The target is CsgE, the curli production assembly/transport component, from a Deltaproteobacteria bacterium.

Target sequence: MKLLGFFLGIFVSLNCLPQELSRLLLDQTKTRLGREFYETFSSLWEFPPGSEFNITVSELTDPRTGTQIYIYVDDTLVYGTLLRPRGEELGEKAEEAIERVLRYLLLKQEEEKALGHTFL

Starting nanobody, numbered sequentially along the chain: EVQLVESGGGVVQPGGSLRLSCAASGSVFNIFYMAWYRQAPGKQRELVALIFSKGSILSADSVKGRFTISRVNAKDTVYLQMNSLRPEDTALYYCYMARIRGGPRVSYWGQGTLVTVSS

All structures and effects on binding here were computed from predicted complexes, not measured.

The first mutant combined F32->Y in CDR1, L50->F in CDR2 and I100->R in CDR3, and scored about level with the starting design, which remained the current lead. Y32 kept the phenylalanine's contacts with target L44, E95 and I98 and added a hydrogen bond to the L44 backbone, while F50 reached target L102 and L106. R100 left target L44 for a salt bridge with E95, but binder K54 lost its own bridge to that glutamate, so the gains may have been offset.

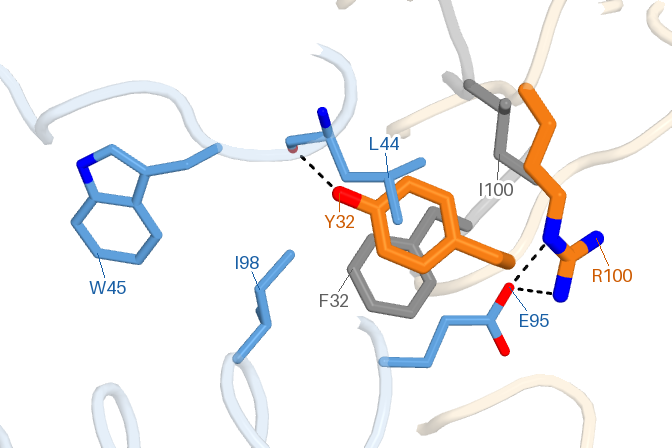
F32->Y and I100->R near target L44, E95 and I98, with old side chains in gray, new ones in orange and target residues in blue. In every panel, a dashed line is a polar contact in that particular model; the text counts only contacts that most of the models share.

The CDR2 edits F52->W, S56->T and S59->N came out far behind in the prediction. F52 had rested against target E99 and L102; the larger indole lay against I98 and L102 instead, and binder Y33 lost its contact with L102. T56 only grazed target E99, to which the serine had hydrogen-bonded, and position 59 stayed peripheral. Crowding around L102 is one possible explanation.

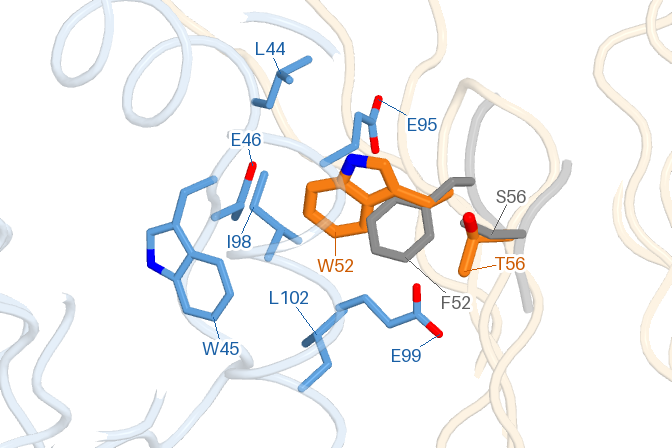
F52->W and S56->T near target I98, E99 and L102, with the old binder superposed on the new pose.

F52->N with K54->N, both in CDR2, was predicted to be severely damaging. The nanobody could no longer be placed reliably on the target. The pair removed the ring covering target L102 and the charge paired with target E95, and a short, neutral amide is a poor substitute for either.

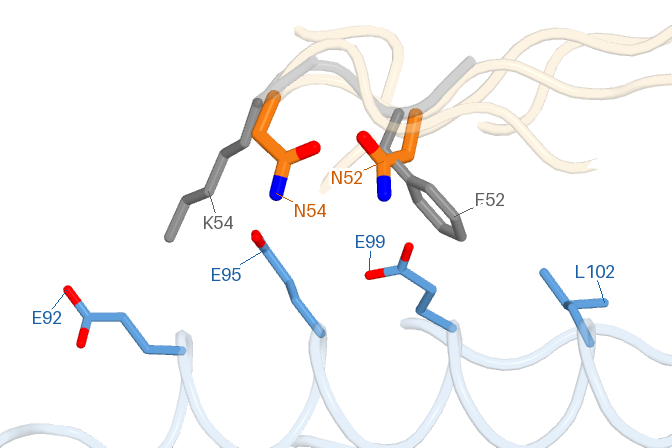
F52->N and K54->N with target E95, E99 and L102.

A mutant carrying F32->I in CDR1 and R105->M and V106->N in CDR3 scored below the current lead. I32 held target L44 and E95 but not I98. R105 had hydrogen-bonded to the backbone of target S42 and W45 and leaned on W45 and E46, whereas methionine, with no side-chain donors, found no lasting partner. N106 gained backbone partners at target S42 and S43, apparently without making up the difference.

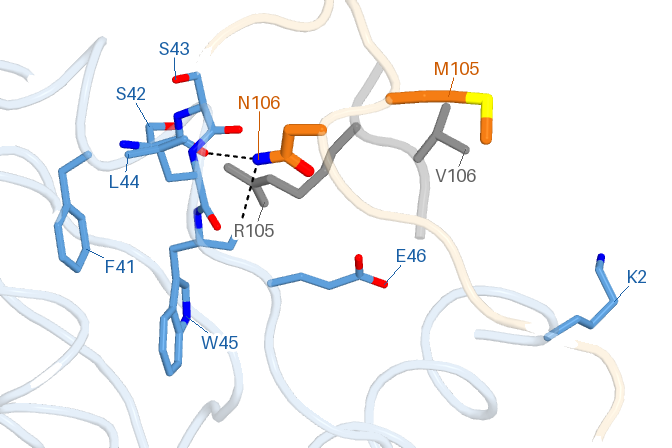
R105->M and V106->N beside the target stretch from S42 to E46.

F52->V in CDR2, together with Y96->S and I100->M in CDR3, was far inferior by the score. No dependable binding geometry emerged. Two aromatic rings had gone, one from target E99 and L102 and one from the edge of target E46, along with the isoleucine against L44, and their effects could not be separated.

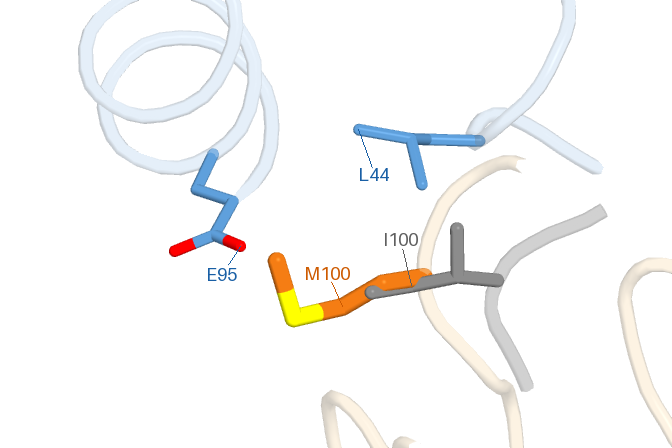
I100->M with target L44 and E95.

F32->L in CDR1, S56->T in CDR2 and P104->A in CDR3 came out far ahead in the prediction, and this mutant became the current lead. The edited side chains explained little: L32 retained only target E95, T56 lay against E99 without the serine's hydrogen bond, and A104 just brushed S43. Elsewhere, binder G103 formed a backbone hydrogen bond to target S43, and framework A60 and S62 engaged target E110. Removing the proline may have let CDR3 settle, but no edit was tested alone.

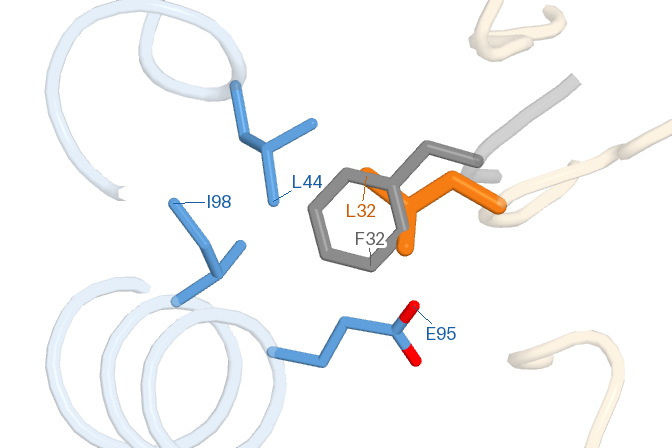
F32->L with target L44, E95 and I98.

On that new background, L58->Y and S59->R in CDR2 with I100->L in CDR3 scored far below the current lead. L58 had sat against target L102 and R103; the tyrosine kept R103 and hydrogen-bonded to E99 but gave up L102. R59 remained marginal, L100 still met target L44, and binder G103 lost its bond to S43. A new polar contact may have been poor compensation for the lost hydrophobic one.

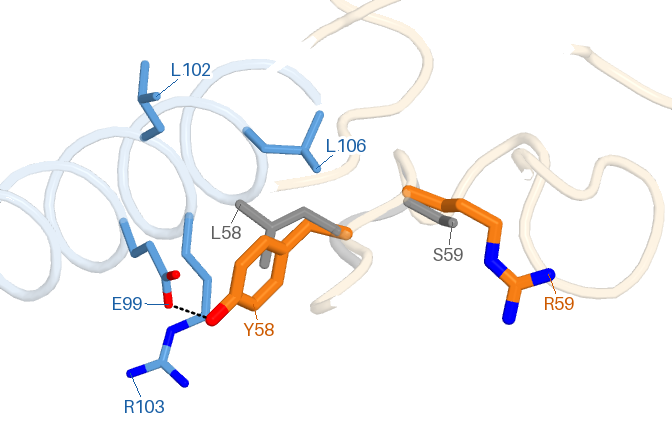
L58->Y and S59->R near target E99, L102, R103 and L106.

Pairing L58->F in CDR2 with S107->I in CDR3 was predicted to do heavy damage. The modelled placement became uncertain. Isoleucine could not supply the serine's hydrogen bond to target E46, and a rigid ring may have fitted less well than leucine against target L102 and R103.

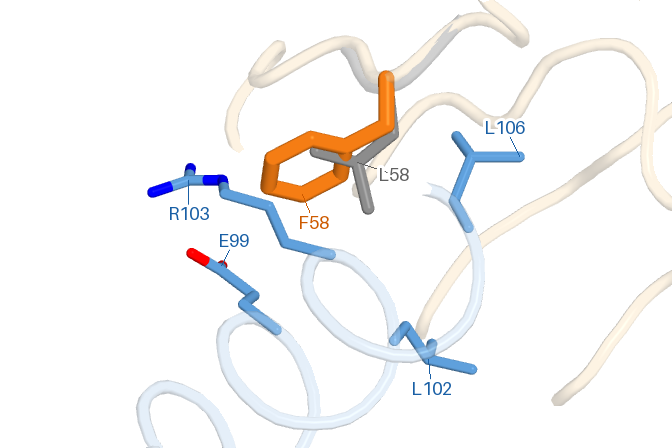
L58->F near target L102 and R103, with the mutant superposed on the earlier design's pose.

Y33->G in CDR1 with F52->W in CDR2 fell far behind in the prediction. Here too the complex had no well-defined arrangement. Glycine removed the side chain that had covered target L102, and a larger ring at position 52, where phenylalanine had met target E99, did not rescue the design.

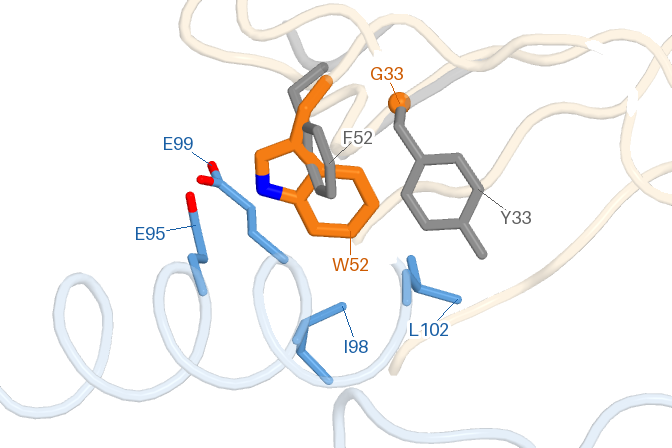
F52->W and Y33->G near target I98, E99 and L102, with the mutant overlaid on the earlier design's pose.

The CDR1 edits F29->S and L32->W were predicted to be advantageous, and both were carried into a new current lead. Position 29 had no persistent contact before or after. Where L32 had reached only target E95, W32 spanned L44, E95 and I98 and hydrogen-bonded to E95. An indole suits such a mixed patch, offering a broad nonpolar face and an NH donor, so it was the likelier contributor. Binder Y96 also gained a hydrogen bond to target E46, and binder I100 reached E95.

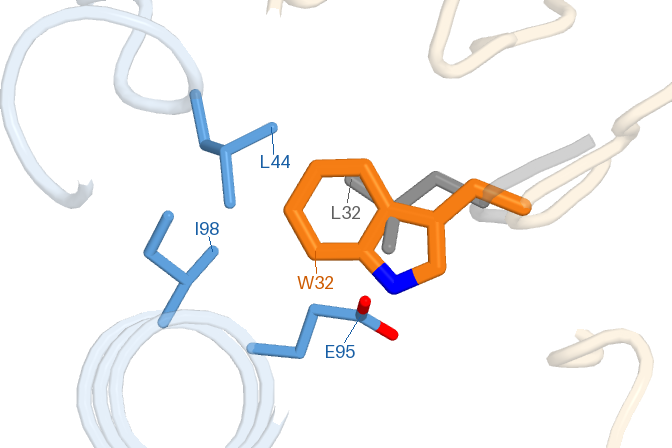
L32->W with target L44, E95 and I98.

L58->D in CDR2 and S107->N in CDR3 were together inferior by the score. D58 made a salt bridge with target R103 and touched L106 but left L102, while N107 preserved the hydrogen bond to target E46. Binder S62 lost hydrogen bonds to target E110 and K113, and Y96 lost its bond to target E46. Complementing the arginine's charge seemingly did not repay those losses.

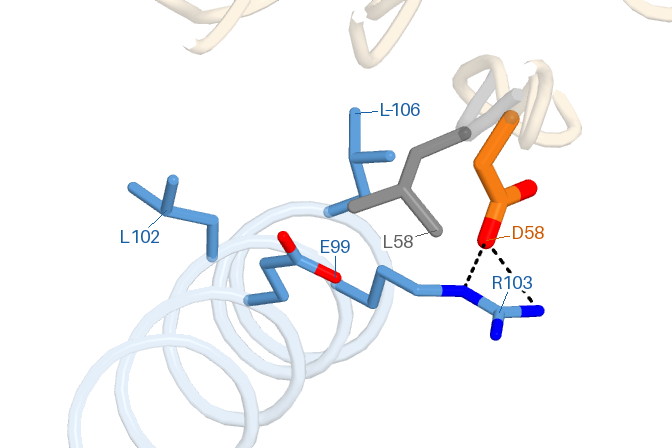
L58->D with target L102, R103 and L106.

Combining F52->A in CDR2 with Y96->V and I100->L in CDR3 scored well below the current lead, a large drop. All three positions loosened: A52 scarcely reached target E99, V96 lost the tyrosine's hydrogen bond to target E46, and L100 only skimmed L44 and E95. Binder K54 switched its salt bridge from target E99 to E95, and new hydrogen bonds elsewhere did not appear to offset the thinner packing.

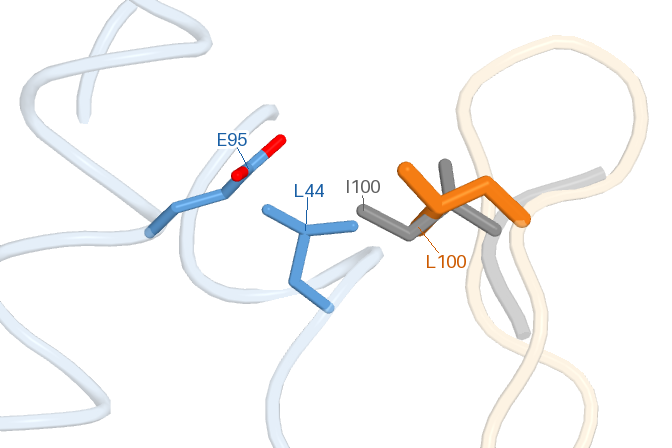
I100->L beside target L44 and E95.

L58->A in CDR2 with G103->W in CDR3 came out behind in the prediction. Alanine retained target R103 but not L102, although binder L50 now met that leucine. W103 made a backbone hydrogen bond to target S43, which needs no indole. The framework's hold on target K113 also thinned, as binder S62 lost its hydrogen bond and binder E46 its packing there.

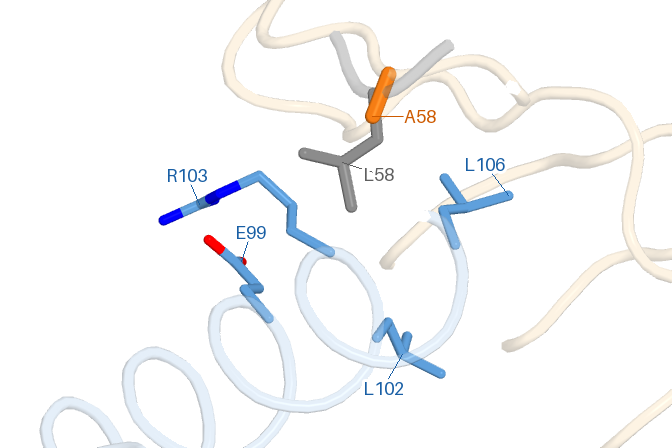
L58->A with target L102, R103 and L106.

L58->F in CDR2 with R105->W in CDR3 was far inferior by the score. The nanobody adopted a different pose, with F58 moving from target L102 and R103 to L44, E95 and I98, and W105 lying by L105 and Q109. R105 had hydrogen-bonded to the backbone of target S43 and L44 and formed a salt bridge with target E46, so losing this anchor plausibly contributed to the shift.

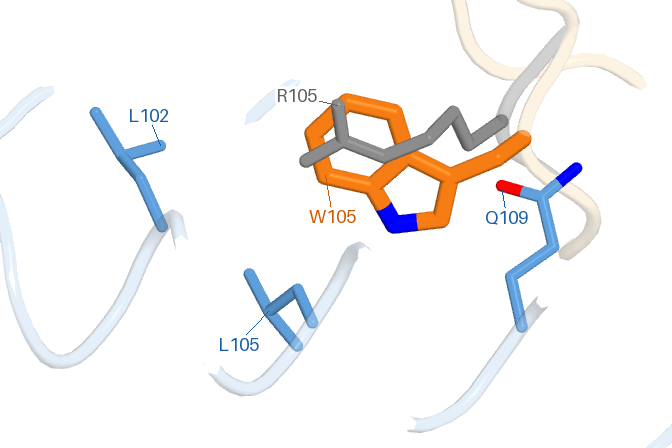
R105->W near target L105 and Q109, with the old binder superposed on the new pose.

W32->R in CDR1 and K54->R in CDR2 were predicted to be strongly damaging. No trustworthy docking position was found. Arginines might seem suited to target E95 and E99, but position 32 lost the ring that covered L44 and I98, and K54 had already paired with E99. Charge alone was probably not enough for this partly hydrophobic patch.

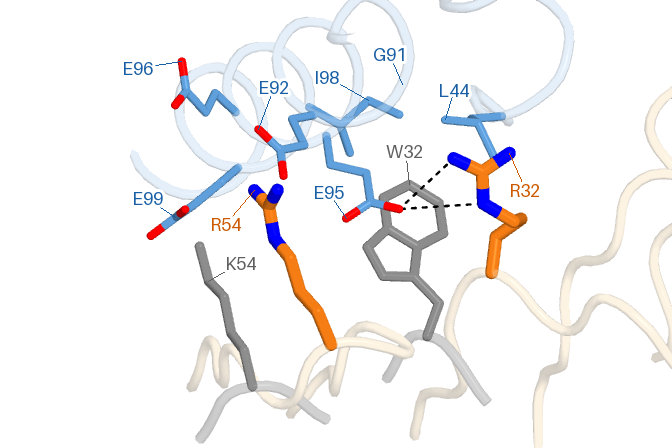
W32->R and K54->R near target L44, E95, I98 and E99.

A mutant with Y33->R in CDR1, F52->M in CDR2 and R105->S in CDR3 scored below the current lead. R33 stayed against target L102 and gained a salt bridge to target E46, and M52 kept the contact with E99. S105 preserved the main-chain hydrogen bond to target S43 and still touched L44, but lost the arginine's bridge to E46 and its bond to the L44 backbone. Binder K54 also lost its bridge to target E99, so the substitutes seemed to recover only part of the network.

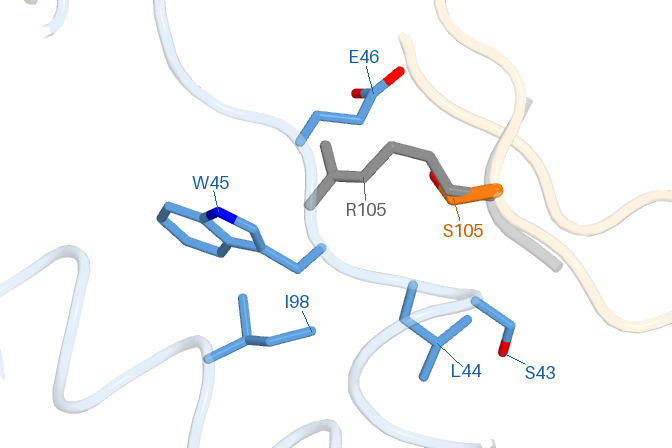
R105->S with target S43, L44, W45 and E46.

F52->R and L58->W, both in CDR2, finished far behind in the prediction. The binding mode was left unresolved. Arginine could in principle have paired with target E99, which F52 had contacted, but it arrived with a bulky indole where leucine had fitted against L102 and R103, and either edit could have been responsible.

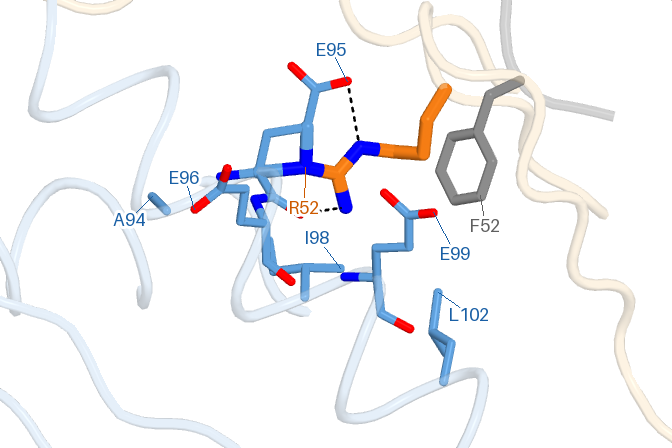
F52->R near target E95, E99 and L102.

The CDR3 edits G103->L and A104->Y were predicted to be tolerated, with essentially no change, and the current lead was kept. Both original residues had only skirted target S43 and L44. L103 made a backbone hydrogen bond to S43 and Y104 rested against it, suggesting that this edge of the interface had room for bulk but little to gain from it.

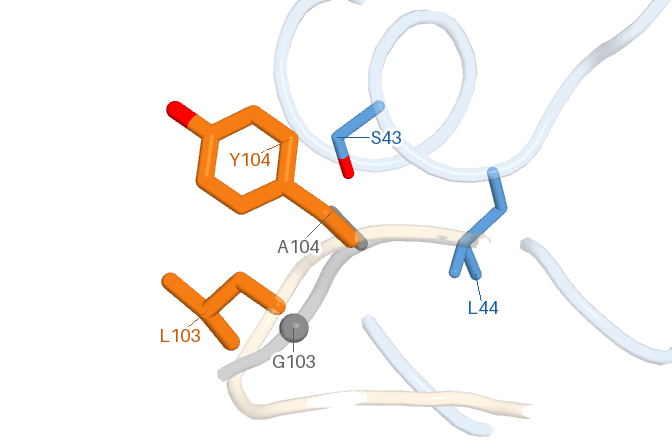
G103->L and A104->Y beside target S43 and L44.

L58->K with S59->T, again in CDR2, scored far below the current lead. The prediction did not settle on a credible complex. S59 had been only loosely associated with target L106, making the lysine the stronger suspect: it replaced a hydrophobic contact with L102 and would have put a positive charge beside target R103.

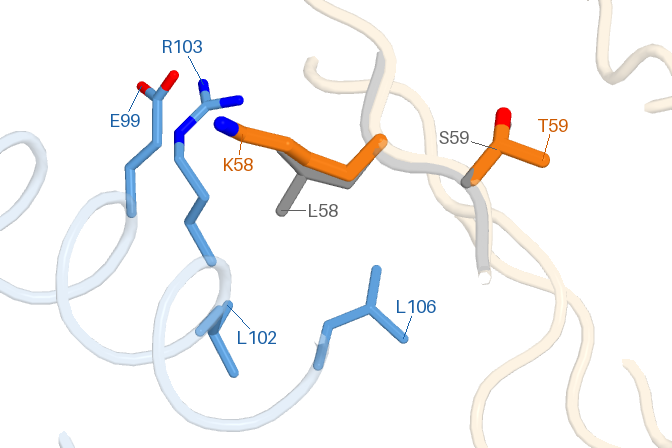
L58->K and S59->T near target L102, R103 and L106, with the mutant superposed on the earlier design's pose.

The best design overall carried F29->S, F32->W, S56->T and P104->A. It scored far above the starting nanobody, and its interface was predicted with confidence.

Final sequence: EVQLVESGGGVVQPGGSLRLSCAASGSVSNIWYMAWYRQAPGKQRELVALIFSKGTILSADSVKGRFTISRVNAKDTVYLQMNSLRPEDTALYYCYMARIRGGARVSYWGQGTLVTVSS

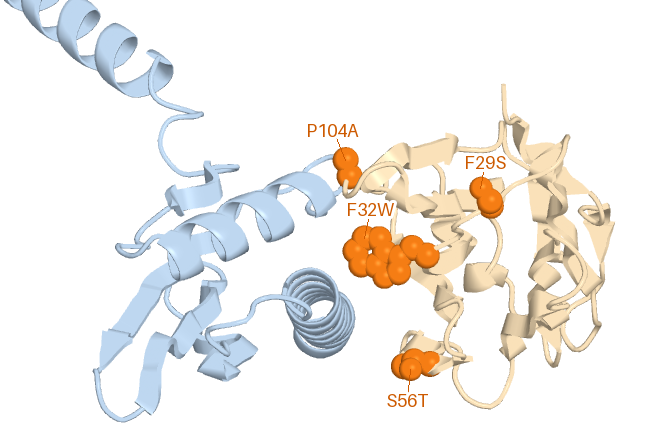
The whole final complex, with the target pale blue, the binder pale orange and side chains that differ from the start as orange spheres.

On this target, the predictions favored nonpolar packing bordered by well-placed polar contacts. The patch formed by target L44, E95 and I98 was best served by tryptophan at binder position 32, with I100 alongside. The helical face bearing target E99, L102 and R103 took binder Y33, F52 and L58, with K54 supplying a salt bridge to E99. Every mutant that replaced F52 or L58 scored lower, although each also carried other edits.

Around target S43 to E46, the predictions favored a long, positively charged donor at binder position 105 and hydrogen-bonding side chains at 96 and 107. The framework mattered in the model too: binder E46, L47, A60 and S62 met the target stretch from L106 to K113, and binder W109 lay against target P49. Binder positions 103 and 104 accepted larger residues without predicted benefit.

The changes to avoid, by these predictions, were shrinking or enlarging F52, putting a ring or a charge in place of L58, stripping away R105, and trading hydrophobic coverage for an extra salt bridge or hydrogen bond.